Minibinder design against a DUF1802 family protein

The target is a DUF1802 family protein from Nitrososphaerota, or possibly one domain of it.

Target sequence: MMPEMMLKEWSTIIGALESGEQLVILRKGGIMEAASGFIVQSDRFLLYPTWEHQTAHNIREPYLHYMRQERPPSNINTITSYAQVLHEQDILSDDTIQRLEEFHIWSREYIQNRRAWQPQRPIKAVFLRVFRINPIQIPILDEYSGCKSWLDSDVVCDGGRPILDDKQIKLQLEKFQSIVS

Starting binder sequence: QPRRRRRRYTREEQVERLVRLLRERVKMSGSRARRQAAQILRYFAVLDSDEADAMDDMDDDELFDFLAELDR

Folding the sequences together gives this model.
Amino acid sequence: MMPEMMLKEWSTIIGALESGEQLVILRKGGIMEAASGFIVQSDRFLLYPTWEHQTAHNIREPYLHYMRQERPPSNINTITSYAQVLHEQDILSDDTIQRLEEFHIWSREYIQNRRAWQPQRPIKAVFLRVFRINPIQIPILDEYSGCKSWLDSDVVCDGGRPILDDKQIKLQLEKFQSIVS
Amino acid sequence: QPRRRRRRYTREEQVERLVRLLRERVKMSGSRARRQAAQILRYFAVLDSDEADAMDDMDDDELFDFLAELDR
Repeated sequence: MMPEMMLKEWSTIIGALESGEQLVILRKGGIMEAASGFIVQSDRFLLYPTWEHQTAHNIREPYLHYMRQERPPSNINTITSYAQVLHEQDILSDDTIQRLEEFHIWSREYIQNRRAWQPQRPIKAVFLRVFRINPIQIPILDEYSGCKSWLDSDVVCDGGRPILDDKQIKLQLEKFQSIVS
Repeated sequence: QPRRRRRRYTREEQVERLVRLLRERVKMSGSRARRQAAQILRYFAVLDSDEADAMDDMDDDELFDFLAELDR
């Protein structure tokens, strides 16, 4: 079994993903990391929570309760889920991005600001199936800091329980695909 | 007349500040760092004019974290 890659995401967003309230992540990139923008480097990855720079302004008001998760002890992070990619789509249309609001909890202003960075470059929408796992504690390494989104790990993870069952995820995926296609 | 806000950095200082952050923290080459710094400054100009000073109000750690966040 191969070690899992990890993707950094706000702890608030991971909370919404683990509840089934959010099914899509929106990524742009291309400022510091890769010049070509955000690239999905694995179709399966652990969700690595980050705690810095989460502000209420970037989350739609009905979902602010996800921001109340406790921070972990300073040198340990806890992994509680992994995601499987079911669809990825580059999107240039503002109308399409707006129609995706039912799949995520970010505010419109936050997404519009990310659109404003090199607006000729698309936002990547990634539709995820999230699986809950028994918590895994990992040390926070110096190499995890900075602007990189993708982290390597030594974690080998087997199993997990899906947040949405096969019927539920298939229905949501079809709805997502009808918006982005 | 309200006093005009004092700018912390000239435009040249902002360019060198960005280049330094990109070279030192991101390990970007000097030529790429200069091109990217120019694009970042244009981005701040696209934001509302009241936010054109947002970069000037951030210290280097705040600026790096803001750019890293936007890079998601």

All structures and binding outcomes here are computer predictions, not measurements.

Asparagine in place of Leu22, together with glutamine in place of Arg72, is predicted to have no effect on binding. Leu22, in the binder's first helix, rests against the target's Met32, which asparagine only grazes. At the binder's C-terminus, glutamine gives up arginine's hydrogen bonds to target Lys28 and Thr50, keeps a backbone bond to Arg114 and adds a bond to the backbone of Lys8. The new bond may offset the losses. The starting design remains the reference, the best design so far.

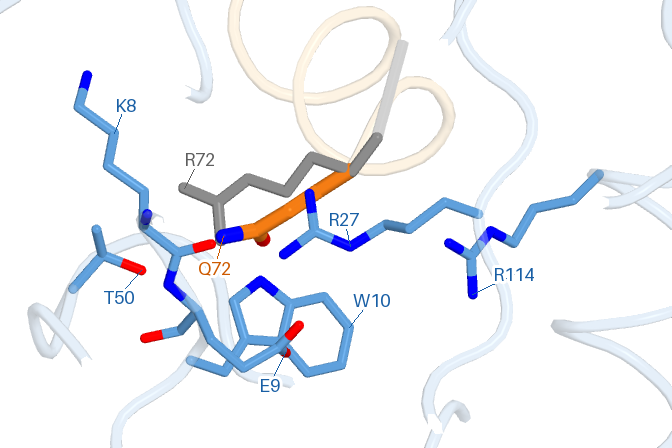
Glutamine in place of Arg72 near target Lys8, Thr50 and Arg114, with the old side chain gray, the new one orange and the target's residues blue. Here and below, any dashes link polar atoms that lie close in one sampled model; only those that persist from model to model count as bonds in the text.

Bearing aspartate in place of Glu69, the binder is predicted to bind with unchanged strength. The glutamate, in the fourth helix, brushes target Trp10, His53 and Tyr110, while the shorter aspartate sits near the like charge of Glu52. Elsewhere, binder Tyr43 loses its hydrogen bond to target Asn113, and binder Asp65 stops packing against target His53. These changes look unfavorable but do not show in the outcome. Glu69 stays.

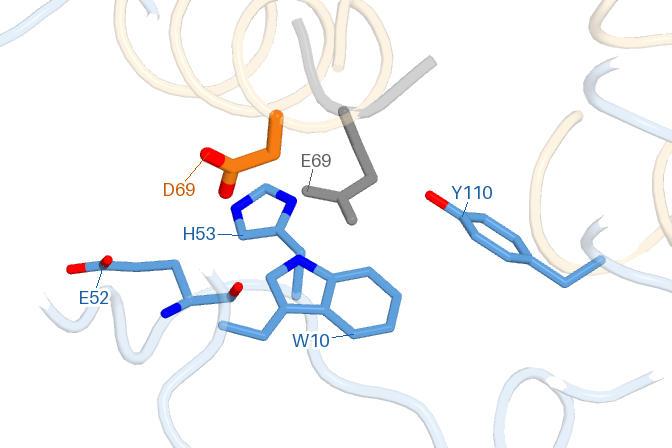
Aspartate in place of Glu69, with target Trp10, Glu52, His53 and Tyr110.

A mutant with tyrosine in place of Gln39 underperforms the reference in the prediction. Gln39, in the second helix, lies against target Trp117 and hydrogen bonds to Gln118. The mutant cannot be placed reliably on the target, so its contacts are unknown. A rigid ring is plausibly a poor substitute for a flexible amide that both packs and bonds. Gln39 is retained.

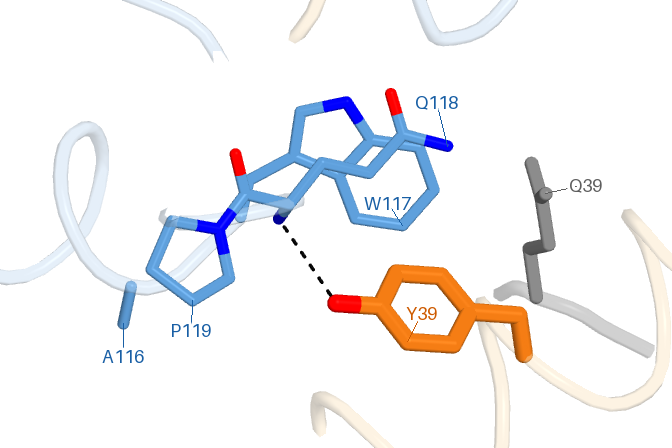
Tyrosine in place of Gln39, with target Ala116, Trp117, Gln118 and Pro119.

Isoleucine in place of Asp53 appears, in the model, to leave binding as it is. Neither side chain makes lasting contact with the target from this spot in the third helix, which probably explains why trading a charge for a hydrophobic group matters so little. The edit is not kept.

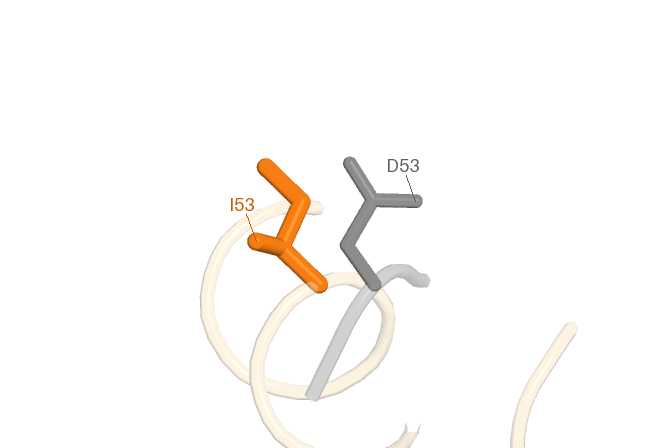
Isoleucine in place of Asp53, with the old binder laid onto the new pose and no target residue close enough to draw.

With isoleucine in place of Met28, predicted binding strength is about the same. This binder loop residue skims target Ile31 and Met32 as methionine, and only Ile31 as isoleucine. Binder Asp71 also no longer sits close to the like charge of target Glu33. The contact at position 28 is light either way, so little seems to be at stake, and the reference stands.

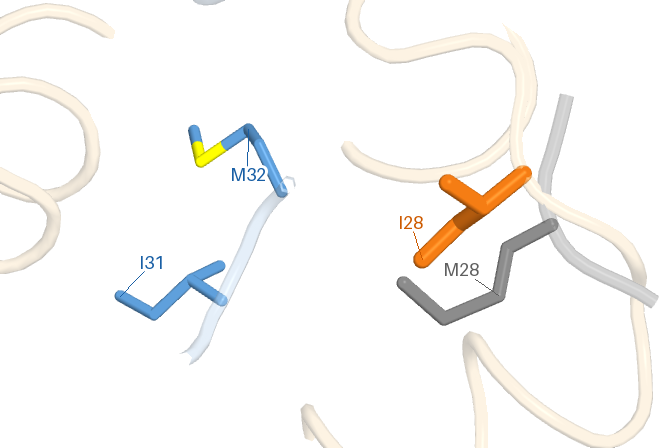
Isoleucine in place of Met28, beside target Ile31 and Met32.

A mutant carrying isoleucine in place of Phe64 is predicted to perform like the reference. The phenylalanine, in the fourth helix, presses on target Met32, whereas isoleucine just reaches Met32 and Cys147. Binder Leu22 loses Met32, and binder Gln36 loses its hydrogen bonds to the target backbone at Gly30 and Ile31. In exchange, binder Arg32 bonds to the Gly30 backbone, and binder Leu70 engages target Arg114 and Trp117. Gains and losses seem to cancel, and the edit is dropped.

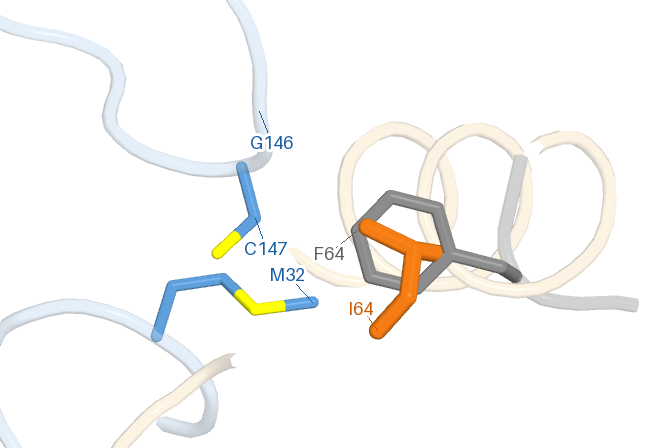
Isoleucine in place of Phe64, with target Met32, Gly146 and Cys147.

Methionine in place of Phe64 is expected to make no real difference to binding. It too makes only glancing contact with target Met32 and Cys147. Binder Met28 and Leu70 gain packing on target Ile31 and Trp117, respectively, while binder Leu22 loses Met32, and binder Gln36 and Ile40 lose their bond and packing with Ile31. The aromatic ring seems dispensable, but the reference does not change.

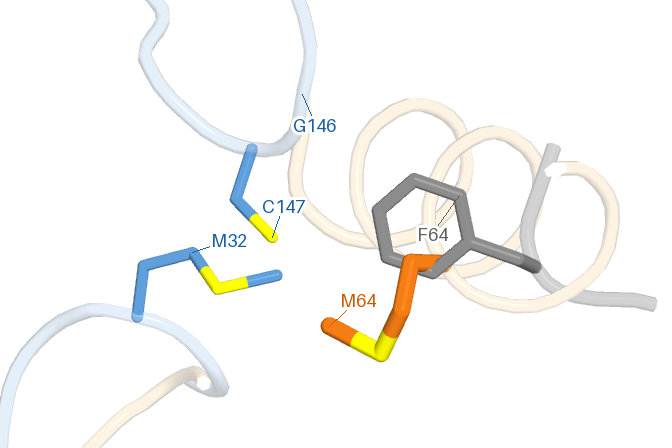
Methionine in place of Phe64, with target Met32, Gly146 and Cys147.

Bearing threonine in place of Tyr43 and leucine in place of Arg72, the binder is predicted to bind less strongly. Tyr43, in the second helix, covers target Ala116 and Trp117 and hydrogen bonds to the Asn113 backbone. Threonine is probably too short to do the same, and leucine cannot replace arginine's side-chain bonding at the C-terminus. The model finds no dependable arrangement for this mutant, and the loss cannot be assigned to either edit alone. Both are discarded.

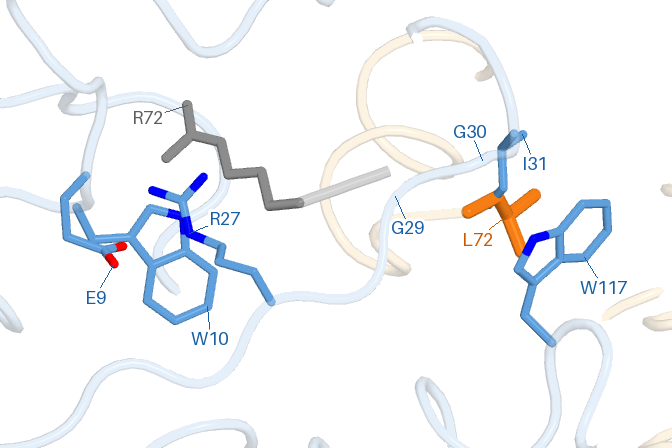
Leucine in place of Arg72, with the mutant laid onto the reference pose near target Glu9, Trp10, Arg27 and Trp117.

A mutant with glutamine in place of Leu67 falls short of the reference in predicted binding. Leu67, in the fourth helix, sits against target Met32, and the mutant's position on the target is uncertain. A polar amide likely suits this hydrophobic contact poorly, and it might also unsettle the binder's own packing. Leu67 stays.

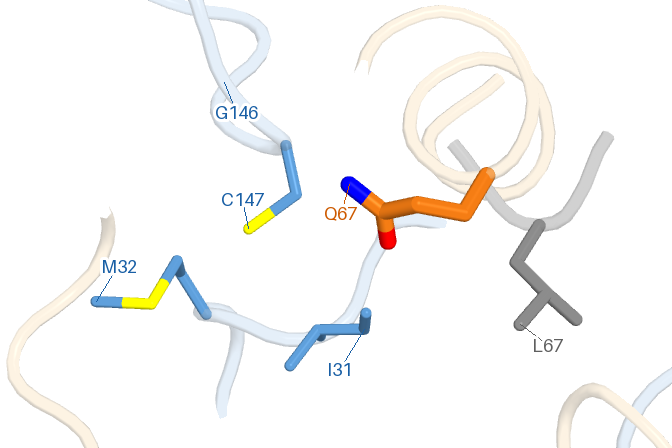
Glutamine in place of Leu67, with target Ile31, Met32, Gly146 and Cys147.

Lysine in place of Arg32 appears to have no effect on modelled binding. From the second helix, arginine hydrogen bonds to the backbone of target Glu33. Lysine keeps the positive charge but finds no steady partner on the target, which suggests that this bond contributes little. The edit is not adopted.

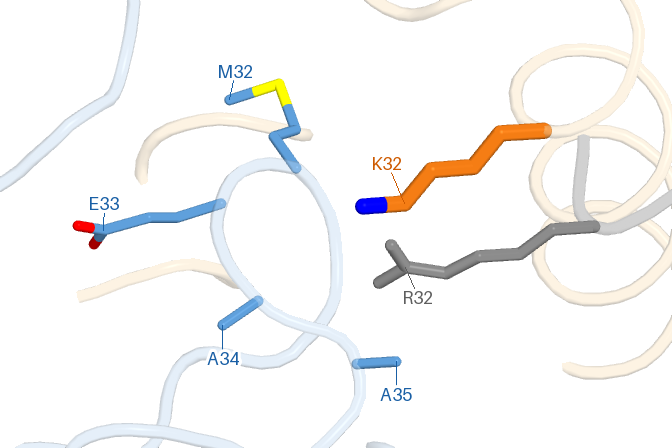
Lysine in place of Arg32, with target Met32, Glu33, Ala34 and Ala35.

With aspartate in place of Phe64, the binder is predicted to bind more strongly. The fourth helix loses the ring's contact with target Met32, and aspartate only skims Gly146 and Cys147. Binder Val26 and Met28 now pack against target Ile31, and binder Arg32 moves its hydrogen bond from the Glu33 backbone to that of Ile31. Binder Leu22 loses Met32, and binder Gln36 loses its bond to Gly30. Aspartate's own contacts do not explain the gain, which may come from the binder settling differently around Ile31. This mutant becomes the reference.

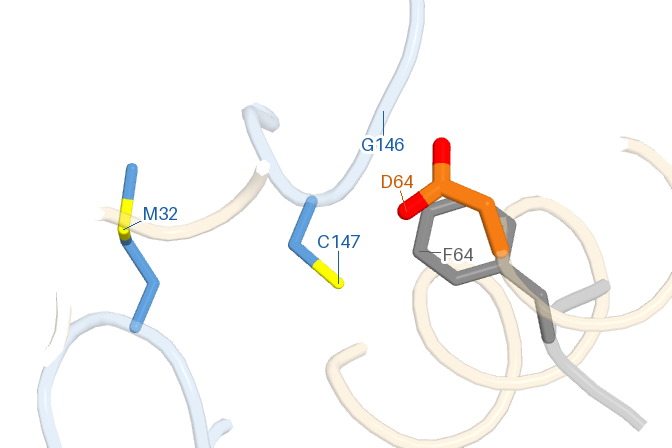
Aspartate in place of Phe64, with target Met32, Gly146 and Cys147.

A mutant adding methionine in place of Gln36 is predicted to outperform the new reference. In that reference, this second-helix glutamine packs against target Ile31 with no hydrogen bond to the target. Methionine contacts both Ile31 and Trp117, and a flexible nonpolar chain probably suits the space between those hydrophobic residues better than an amide does. Binder Arg32 loses its bond to the Ile31 backbone, but the edit is carried forward.

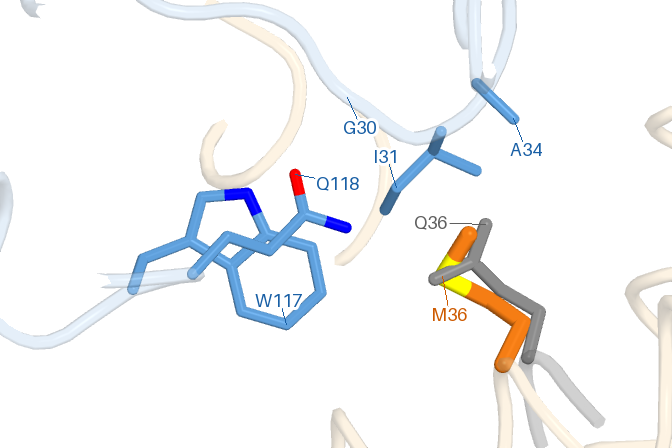
Methionine in place of Gln36, with target Gly30, Ile31, Trp117 and Gln118.

Leucine in place of Phe66, together with isoleucine in place of Leu70, is predicted to improve binding. Both lie in the fourth helix. Position 66 only brushes target His53 before and after, and position 70 keeps its packing against Ile31 and Trp117 and its backbone bond to Arg114. The visible gain is that binder Tyr43 now also leans on target Asn113. A subtle improvement in fit is possible, but neither edit can be credited separately. Both join the reference.

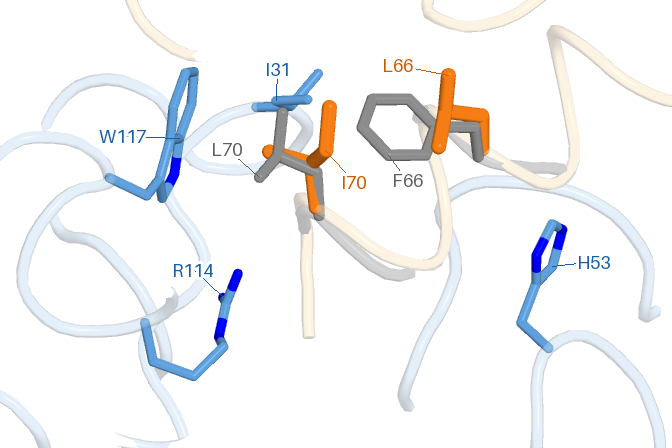
Isoleucine in place of Leu70 and leucine in place of Phe66, with target Ile31, His53, Arg114 and Trp117.

Bearing tryptophan in place of Val26, the binder is expected to bind less strongly. Both side chains reach target Ile31, Met32 and Cys147 from the first helix, so the larger one gains no new partner. Meanwhile, binder Ala68 loses target Gly146 and Cys147, and binder Tyr43 loses its packing against Asn113. The bulky ring may wedge other parts of the interface apart. Val26 is retained.

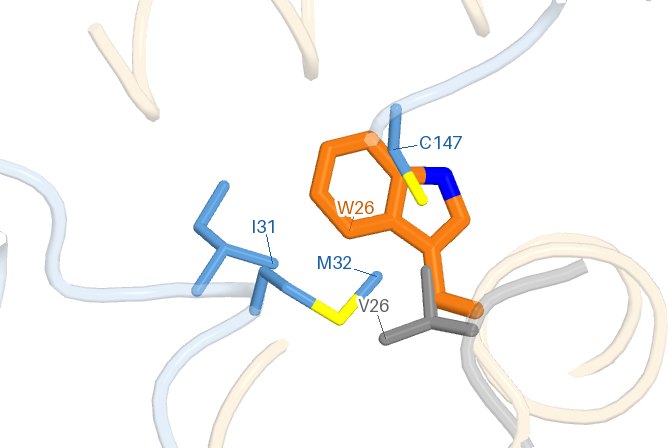
Tryptophan in place of Val26, with target Ile31, Met32 and Cys147.

A mutant with arginine in place of Tyr43 is predicted to fall far below the reference. The tyrosine lies across target Asn113, Ala116 and Trp117 and bonds to the Asn113 backbone, while the mutant has no trustworthy placement. Arginine has length but replaces a neutral aromatic ring with a flexible, charged chain. The ring's fit on this patch is probably important, which would also agree with the earlier mutant containing threonine here. Tyr43 stays.

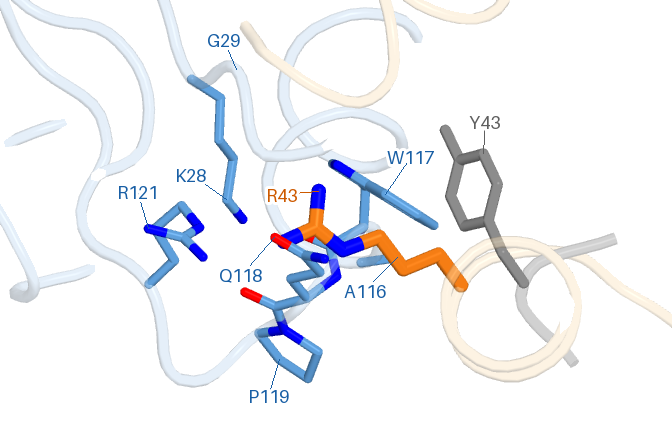
Arginine in place of Tyr43, with the mutant laid onto the reference pose near target Ala116, Trp117, Gln118 and Arg121.

Histidine in place of Asp64 appears to leave predicted binding unchanged. It sits more fully against target Gly146, which aspartate only grazes. The negative charge therefore seems unnecessary, and the polarity that both residues share may be what suits this position. The reference keeps Asp64.

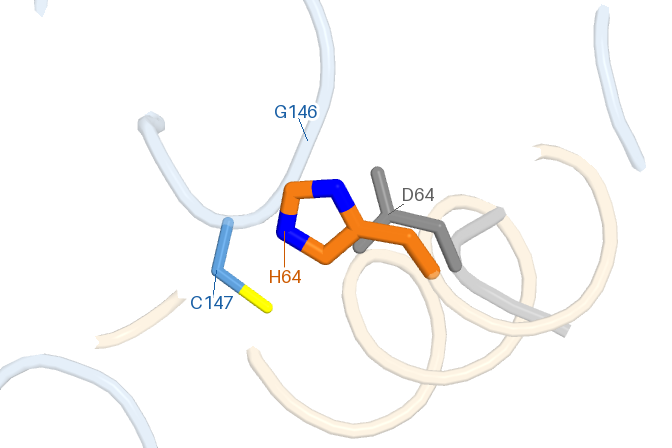
Histidine in place of Asp64, beside target Gly146 and Cys147.

With asparagine in place of Asp71, the binder is predicted to bind about as strongly. From the fourth helix, aspartate hydrogen bonds to the target backbone at Gly30, Ile31 and Met32 and packs against Ile31, Met32 and Cys147. Asparagine preserves all of this and adds contact with Gly29 and a bond to the Cys147 backbone, although binder Ala68 loses target Gly146. Shape and hydrogen bonding seem to matter more here than charge. The edit is not kept.

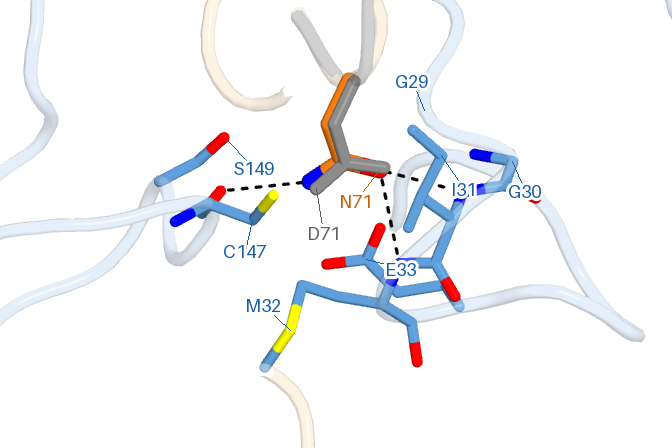
Asparagine in place of Asp71, with target Gly29, Gly30, Ile31, Met32 and Cys147.

A mutant with serine in place of Asp65 matches the reference in the prediction. The aspartate, in the fourth helix, rests on target His53 near the like charge of Glu52. Serine removes that charge and hydrogen bonds to His53 instead of packing against it. The exchange seems to be even, and Asp65 remains.

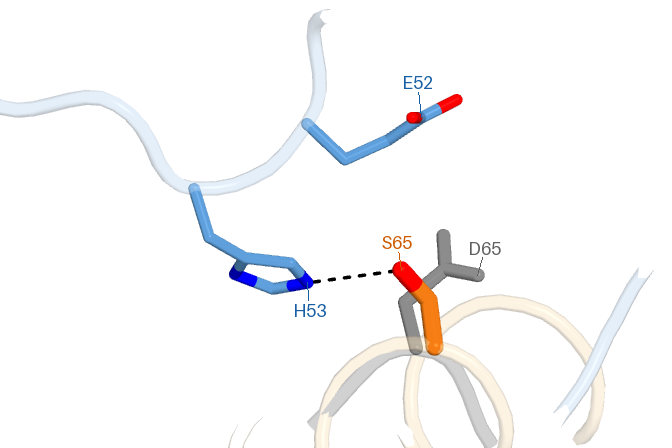
Serine in place of Asp65, with target Glu52 and His53.

The best design carries methionine in place of Gln36, aspartate in place of Phe64, leucine in place of Phe66 and isoleucine in place of Leu70. It is predicted to bind far better than the starting design, with a confidently modelled interface.

Final binder sequence: QPRRRRRRYTREEQVERLVRLLRERVKMSGSRARRMAAQILRYFAVLDSDEADAMDDMDDDELDDLLAEIDR

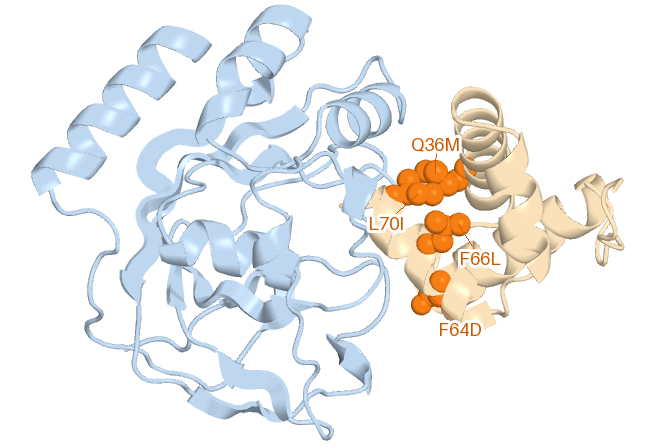
The whole final complex, with the target pale blue, the binder pale orange and the side chains that differ from the start as orange spheres.

The predictions favor a binder that covers the target's Ile31, Met32 and Trp117 with well-fitted nonpolar side chains: a compact valine at binder position 26, methionine at 36 and isoleucine at 70, the last tested only alongside leucine at 66. They also favor keeping Leu67, Gln39 for its contacts with target Trp117 and Gln118, and above all Tyr43 across target Asn113, Ala116 and Trp117.

Polar contacts complete the modelled interface. Binder position 71 takes aspartate or asparagine to bond to the target backbone from Gly30 to Met32, and position 64 does best with a polar residue. In the final model, binder Glu69 hydrogen bonds to target Trp10 and binder Arg72 forms a salt bridge with target Glu9, though both tolerated a change in the starting design, as did positions 22, 28, 32 and 53. The predictions argue against bulky rings at 26 or 39, a polar amide at 67 and arginine at 43.